Mutating a nanobody against GemA

The target was the regulatory protein GemA from Clostridiaceae, possibly one domain of it: MMKMNKLSSGQIKKIYASAKELQLDNDLLHTFIFNIVGREHISELTSYEANQVIDELEYKKTGVRKQPYRSNMATDDQIYKIHALERELGWSDNPKRLKGFMRKYCKTDNEKWLTFDKASNLIEALKKVIAREERKVAAQN

The starting binder was a 115-residue nanobody: EVQLVESGGGLVQTGDSLRLSCAASGSDLGDYLAAWFRQAPGKQRELVARVNVDGTTTYADFAKVRFTISRDTAKQTVYLQMSSLRPEDTAVYYCAVIVRRGGYWGQGTQVTVSS

Folding the sequences together gives this model.
Amino acid sequence: MMKMNKLSSGQIKKIYASAKELQLDNDLLHTFIFNIVGREHISELTSYEANQVIDELEYKKTGVRKQPYRSNMATDDQIYKIHALERELGWSDNPKRLKGFMRKYCKTDNEKWLTFDKASNLIEALKKVIAREERKVAAQN
Amino acid sequence: EVQLVESGGGLVQTGDSLRLSCAASGSDLGDYLAAWFRQAPGKQRELVARVNVDGTTTYADFAKVRFTISRDTAKQTVYLQMSSLRPEDTAVYYCAVIVRRGGYWGQGTQVTVSS
Repeated sequence: MMKMNKLSSGQIKKIYASAKELQLDNDLLHTFIFNIVGREHISELTSYEANQVIDELEYKKTGVRKQPYRSNMATDDQIYKIHALERELGWSDNPKRLKGFMRKYCKTDNEKWLTFDKASNLIEALKKVIAREERKVAAQN
Repeated sequence: EVQLVESGGGLVQTGDSLRLSCAASGSDLGDYLAAWFRQAPGKQRELVARVNVDGTTTYADFAKVRFTISRDTAKQTVYLQMSSLRPEDTAVYYCAVIVRRGGYWGQGTQVTVSS
């Protein structure tokens, strides 16, 4: 296993302080952590995993998420919509067009690793390209 | 406020089955995770099983084969099906949930398994 950054003492303190506010004793805190990151023990958390736990605890305290979306990855509906827009643009005959656009705006050409936010932005960008192409056709007439 | 009411405990014989129920009353839980714990006299409370928000289940080693946690989210009820009960399963069984506002415990239900 590659070395990952361990959780810090500050992260540990935040987790326990938030658990106390939420009336999560040690048994329930460990159950909560397992639900989020799949680790049985706090000492096993990476710094990244500890931030995920902290963010979920904060959501339970405030009802407000730091990020407006729930999943890290694009949904099947977003992927379907991206390819529908690709077809509407006439790009389906050369898949390098979409891949190049994705690489420029999303820093990936693999749709399976496209995040939810990046897929949403890509969809809006493709719609704008469609609108621009429609204006170009209209101006030629 | 959330109140949890366990039921289904009792005195049974070695080899019997029991189903424990844990019903939430008072308010809509929303998304929640649930767990069963048990505590035998003189011992520390220990996890039996948990069901995560997404429905994924996890069991303590002693429970993996003989016990099944499930839930009915529409009824806000959590179940523990216990089979092939043994005297060492004798304990007070507690349900617990974690909801948006925090964690809540039931009062417990006694399970006693005679030889």

All structures and outcomes here were computed, and none was measured. Numbering is sequential along each chain.

The site was mostly helical. Target L24, L28 and F32 formed a hydrophobic patch, covered by binder I98 in CDR3. Target D25 and D27 formed salt bridges with framework R45, while framework W105 hydrogen-bonded to target D25. CDR1 and CDR2 met target T31, F32, F34 and N35, and CDR3 reached target K60 and G63. Each variant was compared with the parent, meaning the best design up to that point.

R50H/G103Y was predicted to be strongly deleterious. In the parent, binder R50 lay against target T31 and F34 and formed a salt bridge with E40, while binder G103 made a backbone hydrogen bond to target L22. The model could not place the variant reliably, so the cause remained unclear.

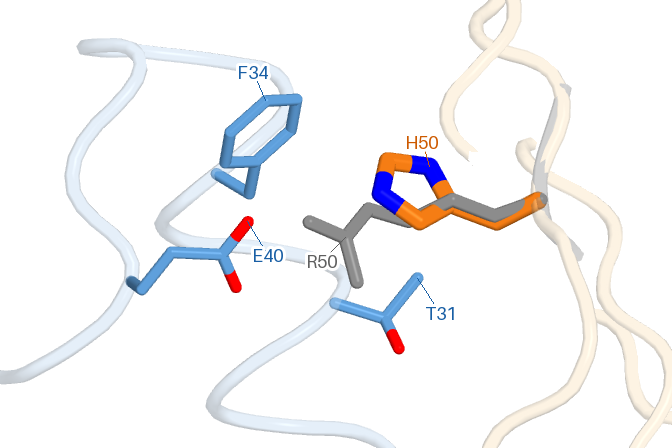
R50H near target T31, F34 and E40, with the variant laid onto the earlier pose (old side chain gray, new orange, target residues blue). Dashes in these pictures mark polar contacts in a single prediction; a bond that most other predictions lack is treated as absent in the text.

T56F/R100F was predicted to improve binding. Binder position 56 had no stable contact before or after. Binder R100 had reached only target G63, whereas F100 lay against Y59, K60 and G63 and made a backbone hydrogen bond to K60. A ring may suit the target's tyrosine and the hydrocarbon stem of its lysine better than another positive charge, though neither mutation was tested alone. This became the parent.

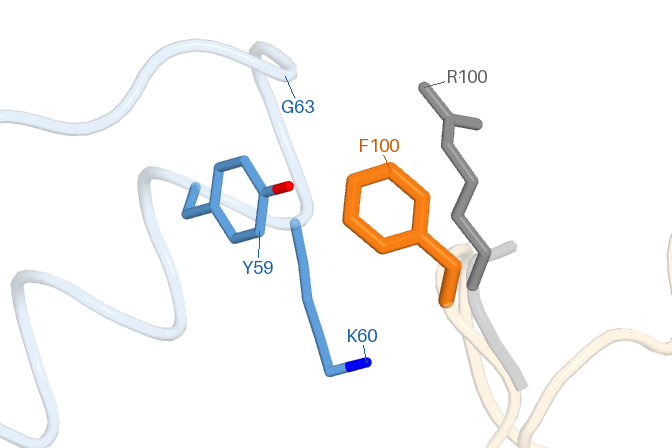
R100F beside target Y59, K60 and G63, with the old binder laid onto the new pose.

For F100Y/G102S, the predicted effect was strongly negative. The parent's F100 rested on target Y59, K60 and G63, and its G102 grazed target L22 and L24. No dependable pose emerged, leaving open whether the added hydroxyl or the loss of glycine's flexibility was responsible.

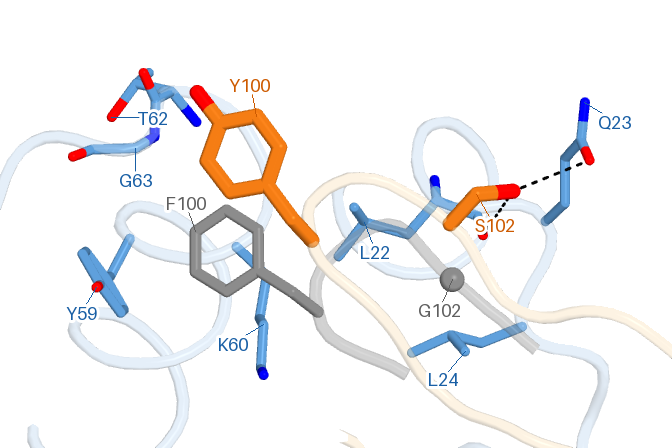
F100Y/G102S with target L22, L24, Y59, K60 and G63.

R50S/D54Y was more likely to bind, by the model. Binder S50 gave up the arginine's salt bridge to target E40 and only brushed T31 and N35. Binder Y54 lightly touched target R65, where the aspartate had made no lasting contact. The pose shifted, and binder D31 gained a backbone hydrogen bond to target K60 and a salt bridge with R65. Target T31 traded binder I98 for L33. The benefit may have come from this reseating, and both mutations were carried forward.

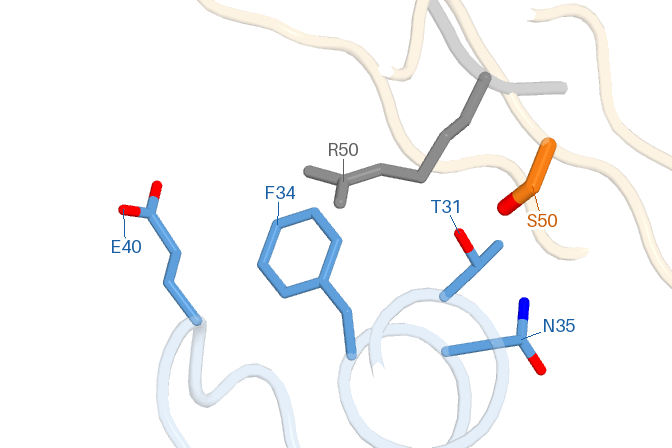
R50S with target T31, F34, N35 and E40.

D31V/L33S was predicted to impair binding severely. Binder D31 had engaged target Y59, K60 and R65, and binder L33 had covered target T31, F32 and N35. The variant could not be positioned with confidence, plausibly because it removed both a charge and a hydrophobic surface from CDR1.

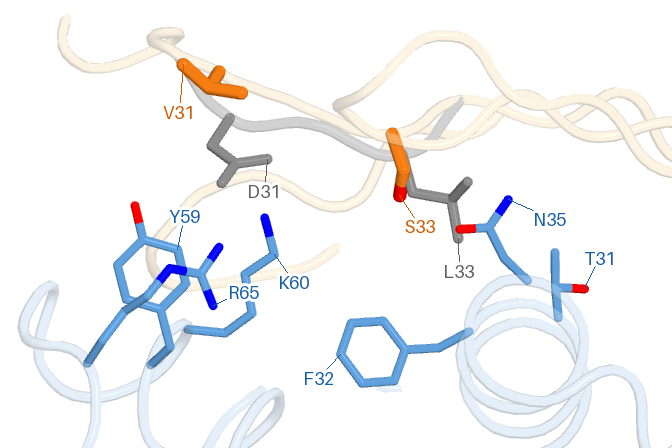
D31V/L33S near target T31, F32, N35, Y59, K60 and R65, with the variant laid onto the earlier pose.

The predicted effect of F56Y/T58S was negative. Binder Y56 skimmed target N35, as the phenylalanine had, and also D77. Binder S58 kept the contact with target F34. Despite small gains elsewhere, binder D31 lost its salt bridge to target R65 and binder L33 left target T31. The mutated residues' own contacts explained little.

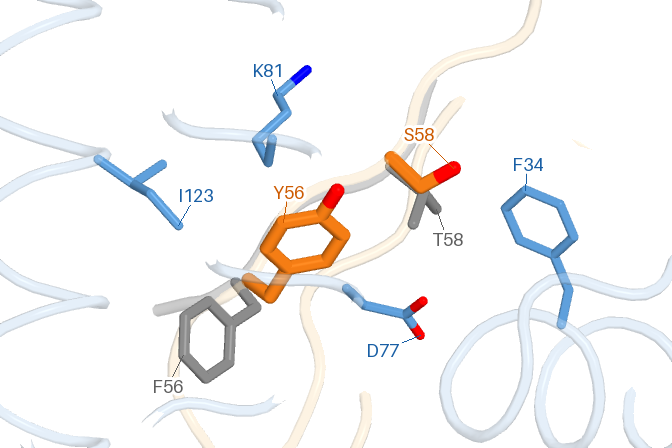
F56Y/T58S with target F34, D77, K81 and I123, the old binder laid onto the new pose.

By the model, N52V/F100E was less likely to bind. Binder V52 replaced a hydrogen bond to target N35 with simple packing, although binder S50 picked up such a bond. Binder E100 lost target Y59 and only grazed K60, T62 and G63, and binder D31 parted from target R65. A negative charge near the lysine seemed a poor substitute for the ring.

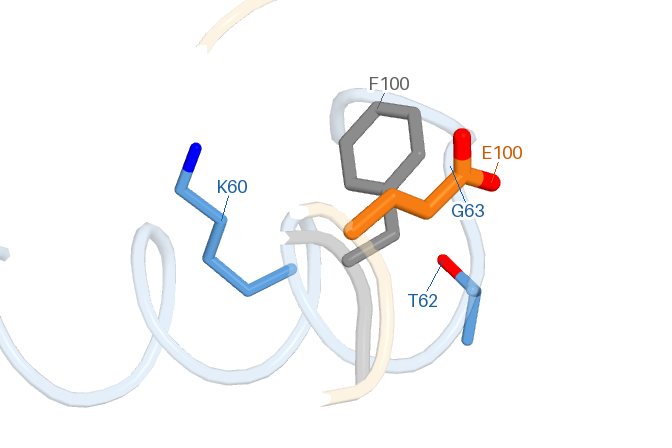
F100E with target K60, T62 and G63, the old binder laid onto the new pose.

D31E/A96I was predicted to be highly deleterious. Binder E31 held none of the aspartate's contacts with target Y59, K60 and R65. Binder I96 pressed more fully against target L28 than alanine had, but binder F37 lost that same leucine. Keeping the charge at 31 was not enough here, perhaps because glutamate was too long or because I96 disturbed the fit.

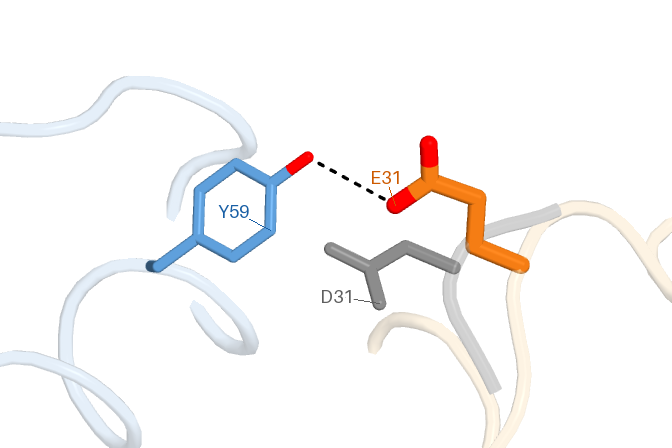
D31E near target Y59, with the old binder laid onto the new pose.

R101Y was predicted to be beneficial. Both residues made a backbone-to-backbone hydrogen bond with target K60. The arginine had also bonded to the backbone of target K61, while the tyrosine lay against K61 and T62. A broad, uncharged ring probably suited this lysine-rich helix end better, even though binder D31 lost its salt bridge to target R65. The variant became the parent, with its D31 paired to target K60.

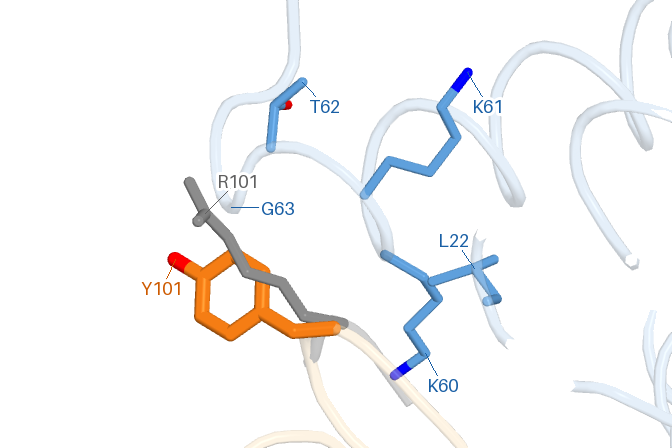
R101Y with target L22, K60, K61, T62 and G63, the old binder laid onto the new pose.

N52T/Y54I was predicted to impair binding. Binder position 52 remained in faint contact with target N35, and position 54 had no consistent partner in either design. The salt bridge from binder D31 to target K60 disappeared, suggesting an indirect effect.

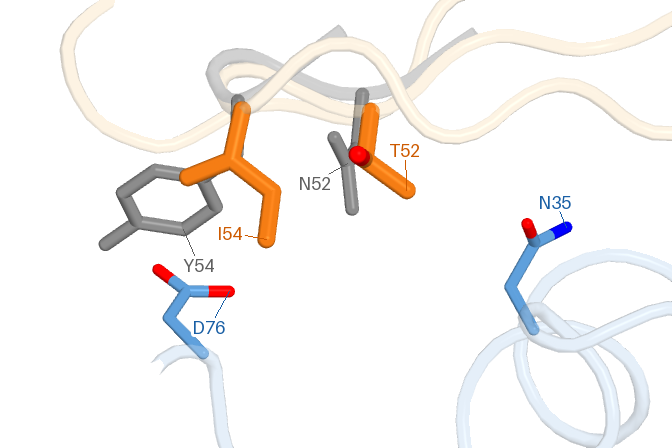
N52T/Y54I with target N35 and D76, the old binder laid onto the new pose.

S50G/F100M was predicted to be neutral. Binder G50 dropped the serine's light contacts with target T31 and N35. Binder M100 kept target Y59 and K60 but lost G63. Meanwhile binder D31 regained target Y59 and R65, and binder L47 reached target F34. A flexible hydrophobic chain apparently could stand in for the ring in this combination. The parent was retained.

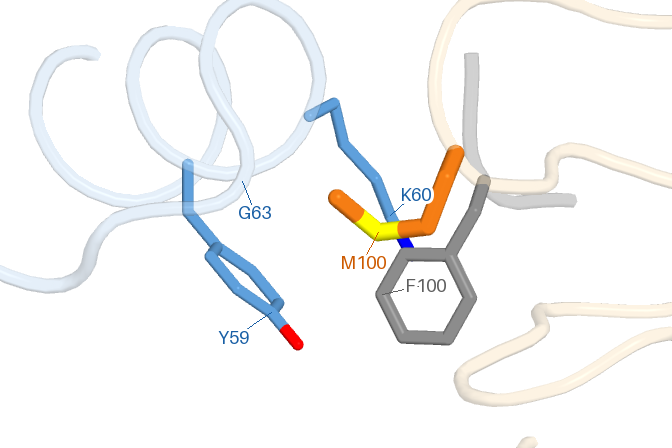
F100M with target Y59, K60 and G63.

V99E made binding far less likely, by the model. Both valine and glutamate made only glancing contact with target K60, but binder D31 lost its salt bridge to that lysine and binder L33 lost target T31. The new charge may have unsettled CDR3 or repelled binder D31.

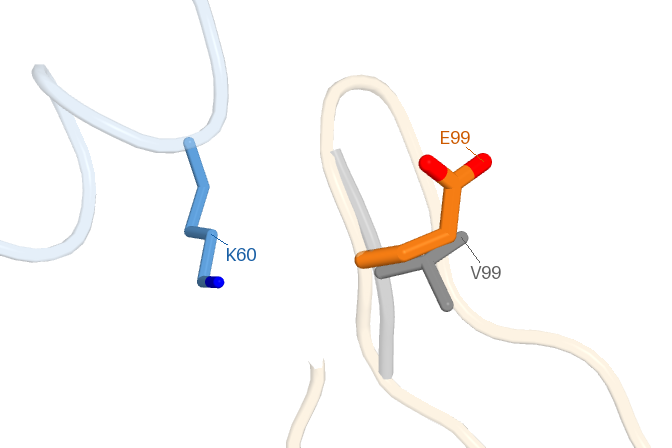
V99E beside target K60.

Y101H/G103Y had a negative predicted effect. Binder H101 kept the backbone bond to target K60 but exchanged packing against K61 and T62 for a hydrogen bond to the K61 backbone, much like the earlier arginine. Binder Y103 lay against target Q23 and L28, where glycine had merely skimmed L22, L24 and L28. The pose moved, separating binder W105 from target D25, and binder D31 swapped target K60's charge for that of R65. The added bulk may have displaced the framework.

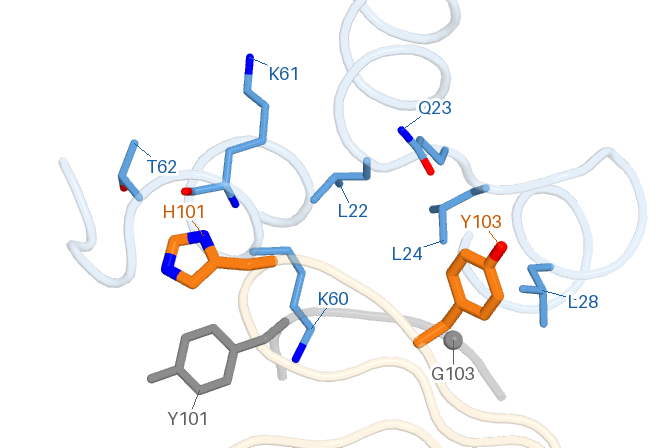
Y101H/G103Y with target Q23, L28, K60, K61 and T62.

The model rated N52D/I98Q as strongly deleterious. The parent's N52 had only brushed target N35, while its I98 covered target L24, L28 and F32. The variant had no trustworthy pose. An amide on that hydrophobic patch was a plausible cause, but this pair could not establish it.

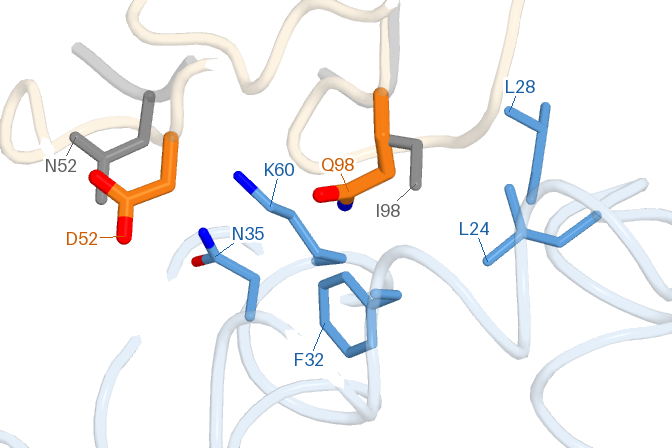
N52D/I98Q near target L24, L28, F32, N35 and K60, with the variant laid onto the earlier pose.

F56Q/Y101L was predicted to impair binding greatly. Binder Q56 gained only a faint contact with target M73. Binder L101 still touched target K61 but lost T62 and the backbone bond to K60, and binder D31 and F100 also let go of K60. Hydrophobicity alone at 101 seemed insufficient to hold this region together.

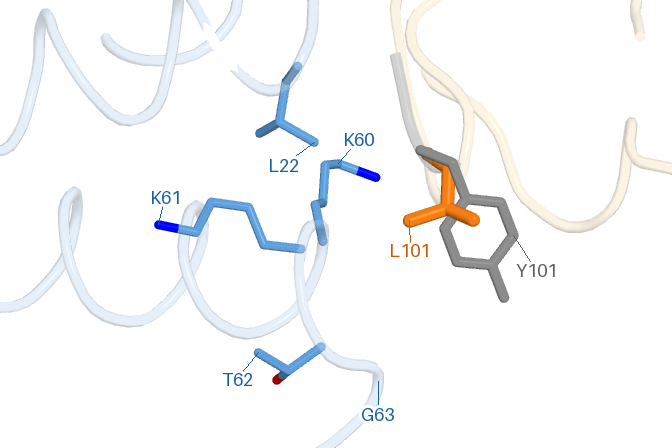
Y101L with target L22, K60, K61, T62 and G63.

L33E/Y101D was much less likely to bind, by the model. Binder E33 moved from target T31 and N35 to F32, placing a charge against an aromatic ring. Binder D101 lost the tyrosine's packing and backbone bond, just grazing target L22 and K60. Binder D31 also lost target K60, and a new hydrogen bond from binder T58 to target N35 evidently did not compensate.

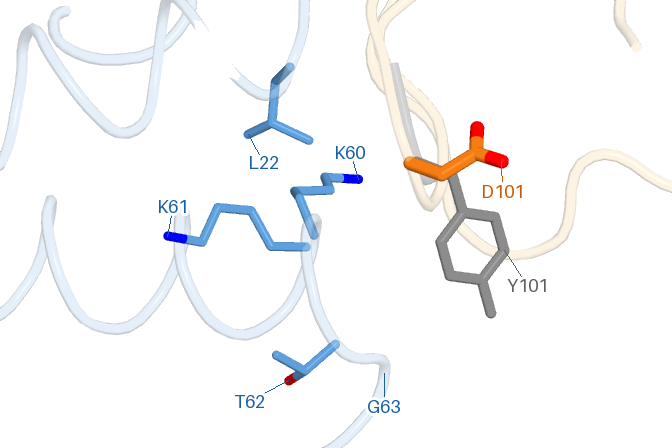
Y101D with target L22, K60, K61, T62 and G63.

I98Q alone had a large negative predicted effect. Binder Q98 still contacted target L24, L28 and F32, and added K60. However, the pose shifted, with binder D31 losing its bonds to target K60 and binder W105 losing target L28, although binder Y101 gained a hydrogen bond to the target T62 backbone. Burying a polar amide among nonpolar side chains was probably costly even with the contacts preserved.

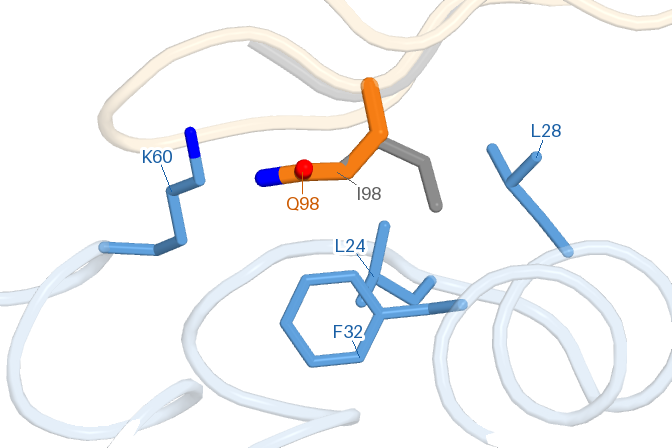
I98Q with target L24, L28, F32 and K60, the old binder laid onto the new pose.

The best design overall carried R50S/D54Y/T56F/R100F/R101Y. It had a confidently modelled interface and was predicted to be far more likely to bind than the start.

Its sequence was: EVQLVESGGGLVQTGDSLRLSCAASGSDLGDYLAAWFRQAPGKQRELVASVNVYGFTTYADFAKVRFTISRDTAKQTVYLQMSSLRPEDTAVYYCAVIVFYGGYWGQGTQVTVSS

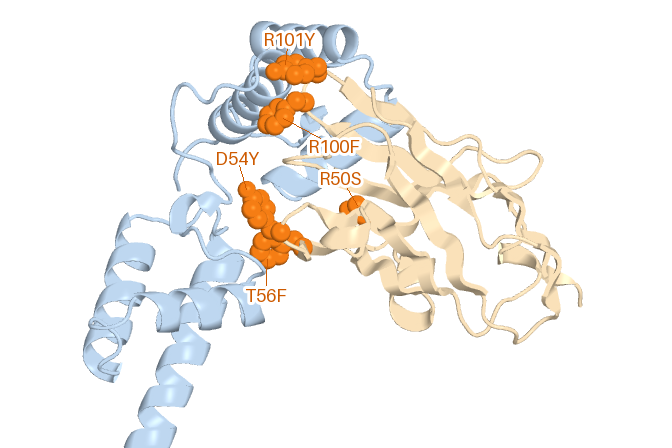
The final complex, target pale blue and binder pale orange, with side chains that differ from the start as orange spheres.

For this target, the predictions favor a nonpolar side chain at binder 98 over target L24, L28 and F32. They favor phenylalanine, or possibly methionine, at binder 100 against target Y59 and K60, and tyrosine at 101 against target K61 and T62, with its backbone bonded to K60. Binder D31 supplies a short acidic partner for that lysine, while binder L33 and T58 cover target T31, N35 and F34. Framework F37, R45, L47 and W105 complete the interface, with the arginine matching target D25 and D27, though none of these was varied.

The clearest things to avoid are glutamine at binder 98 and glutamate at 99, each predicted to be strongly deleterious alone. Acidic residues at binder 33, 100 or 101, replacements of D31, and tyrosine at 103 also fared poorly, but only in pairs, so their individual effects remain uncertain.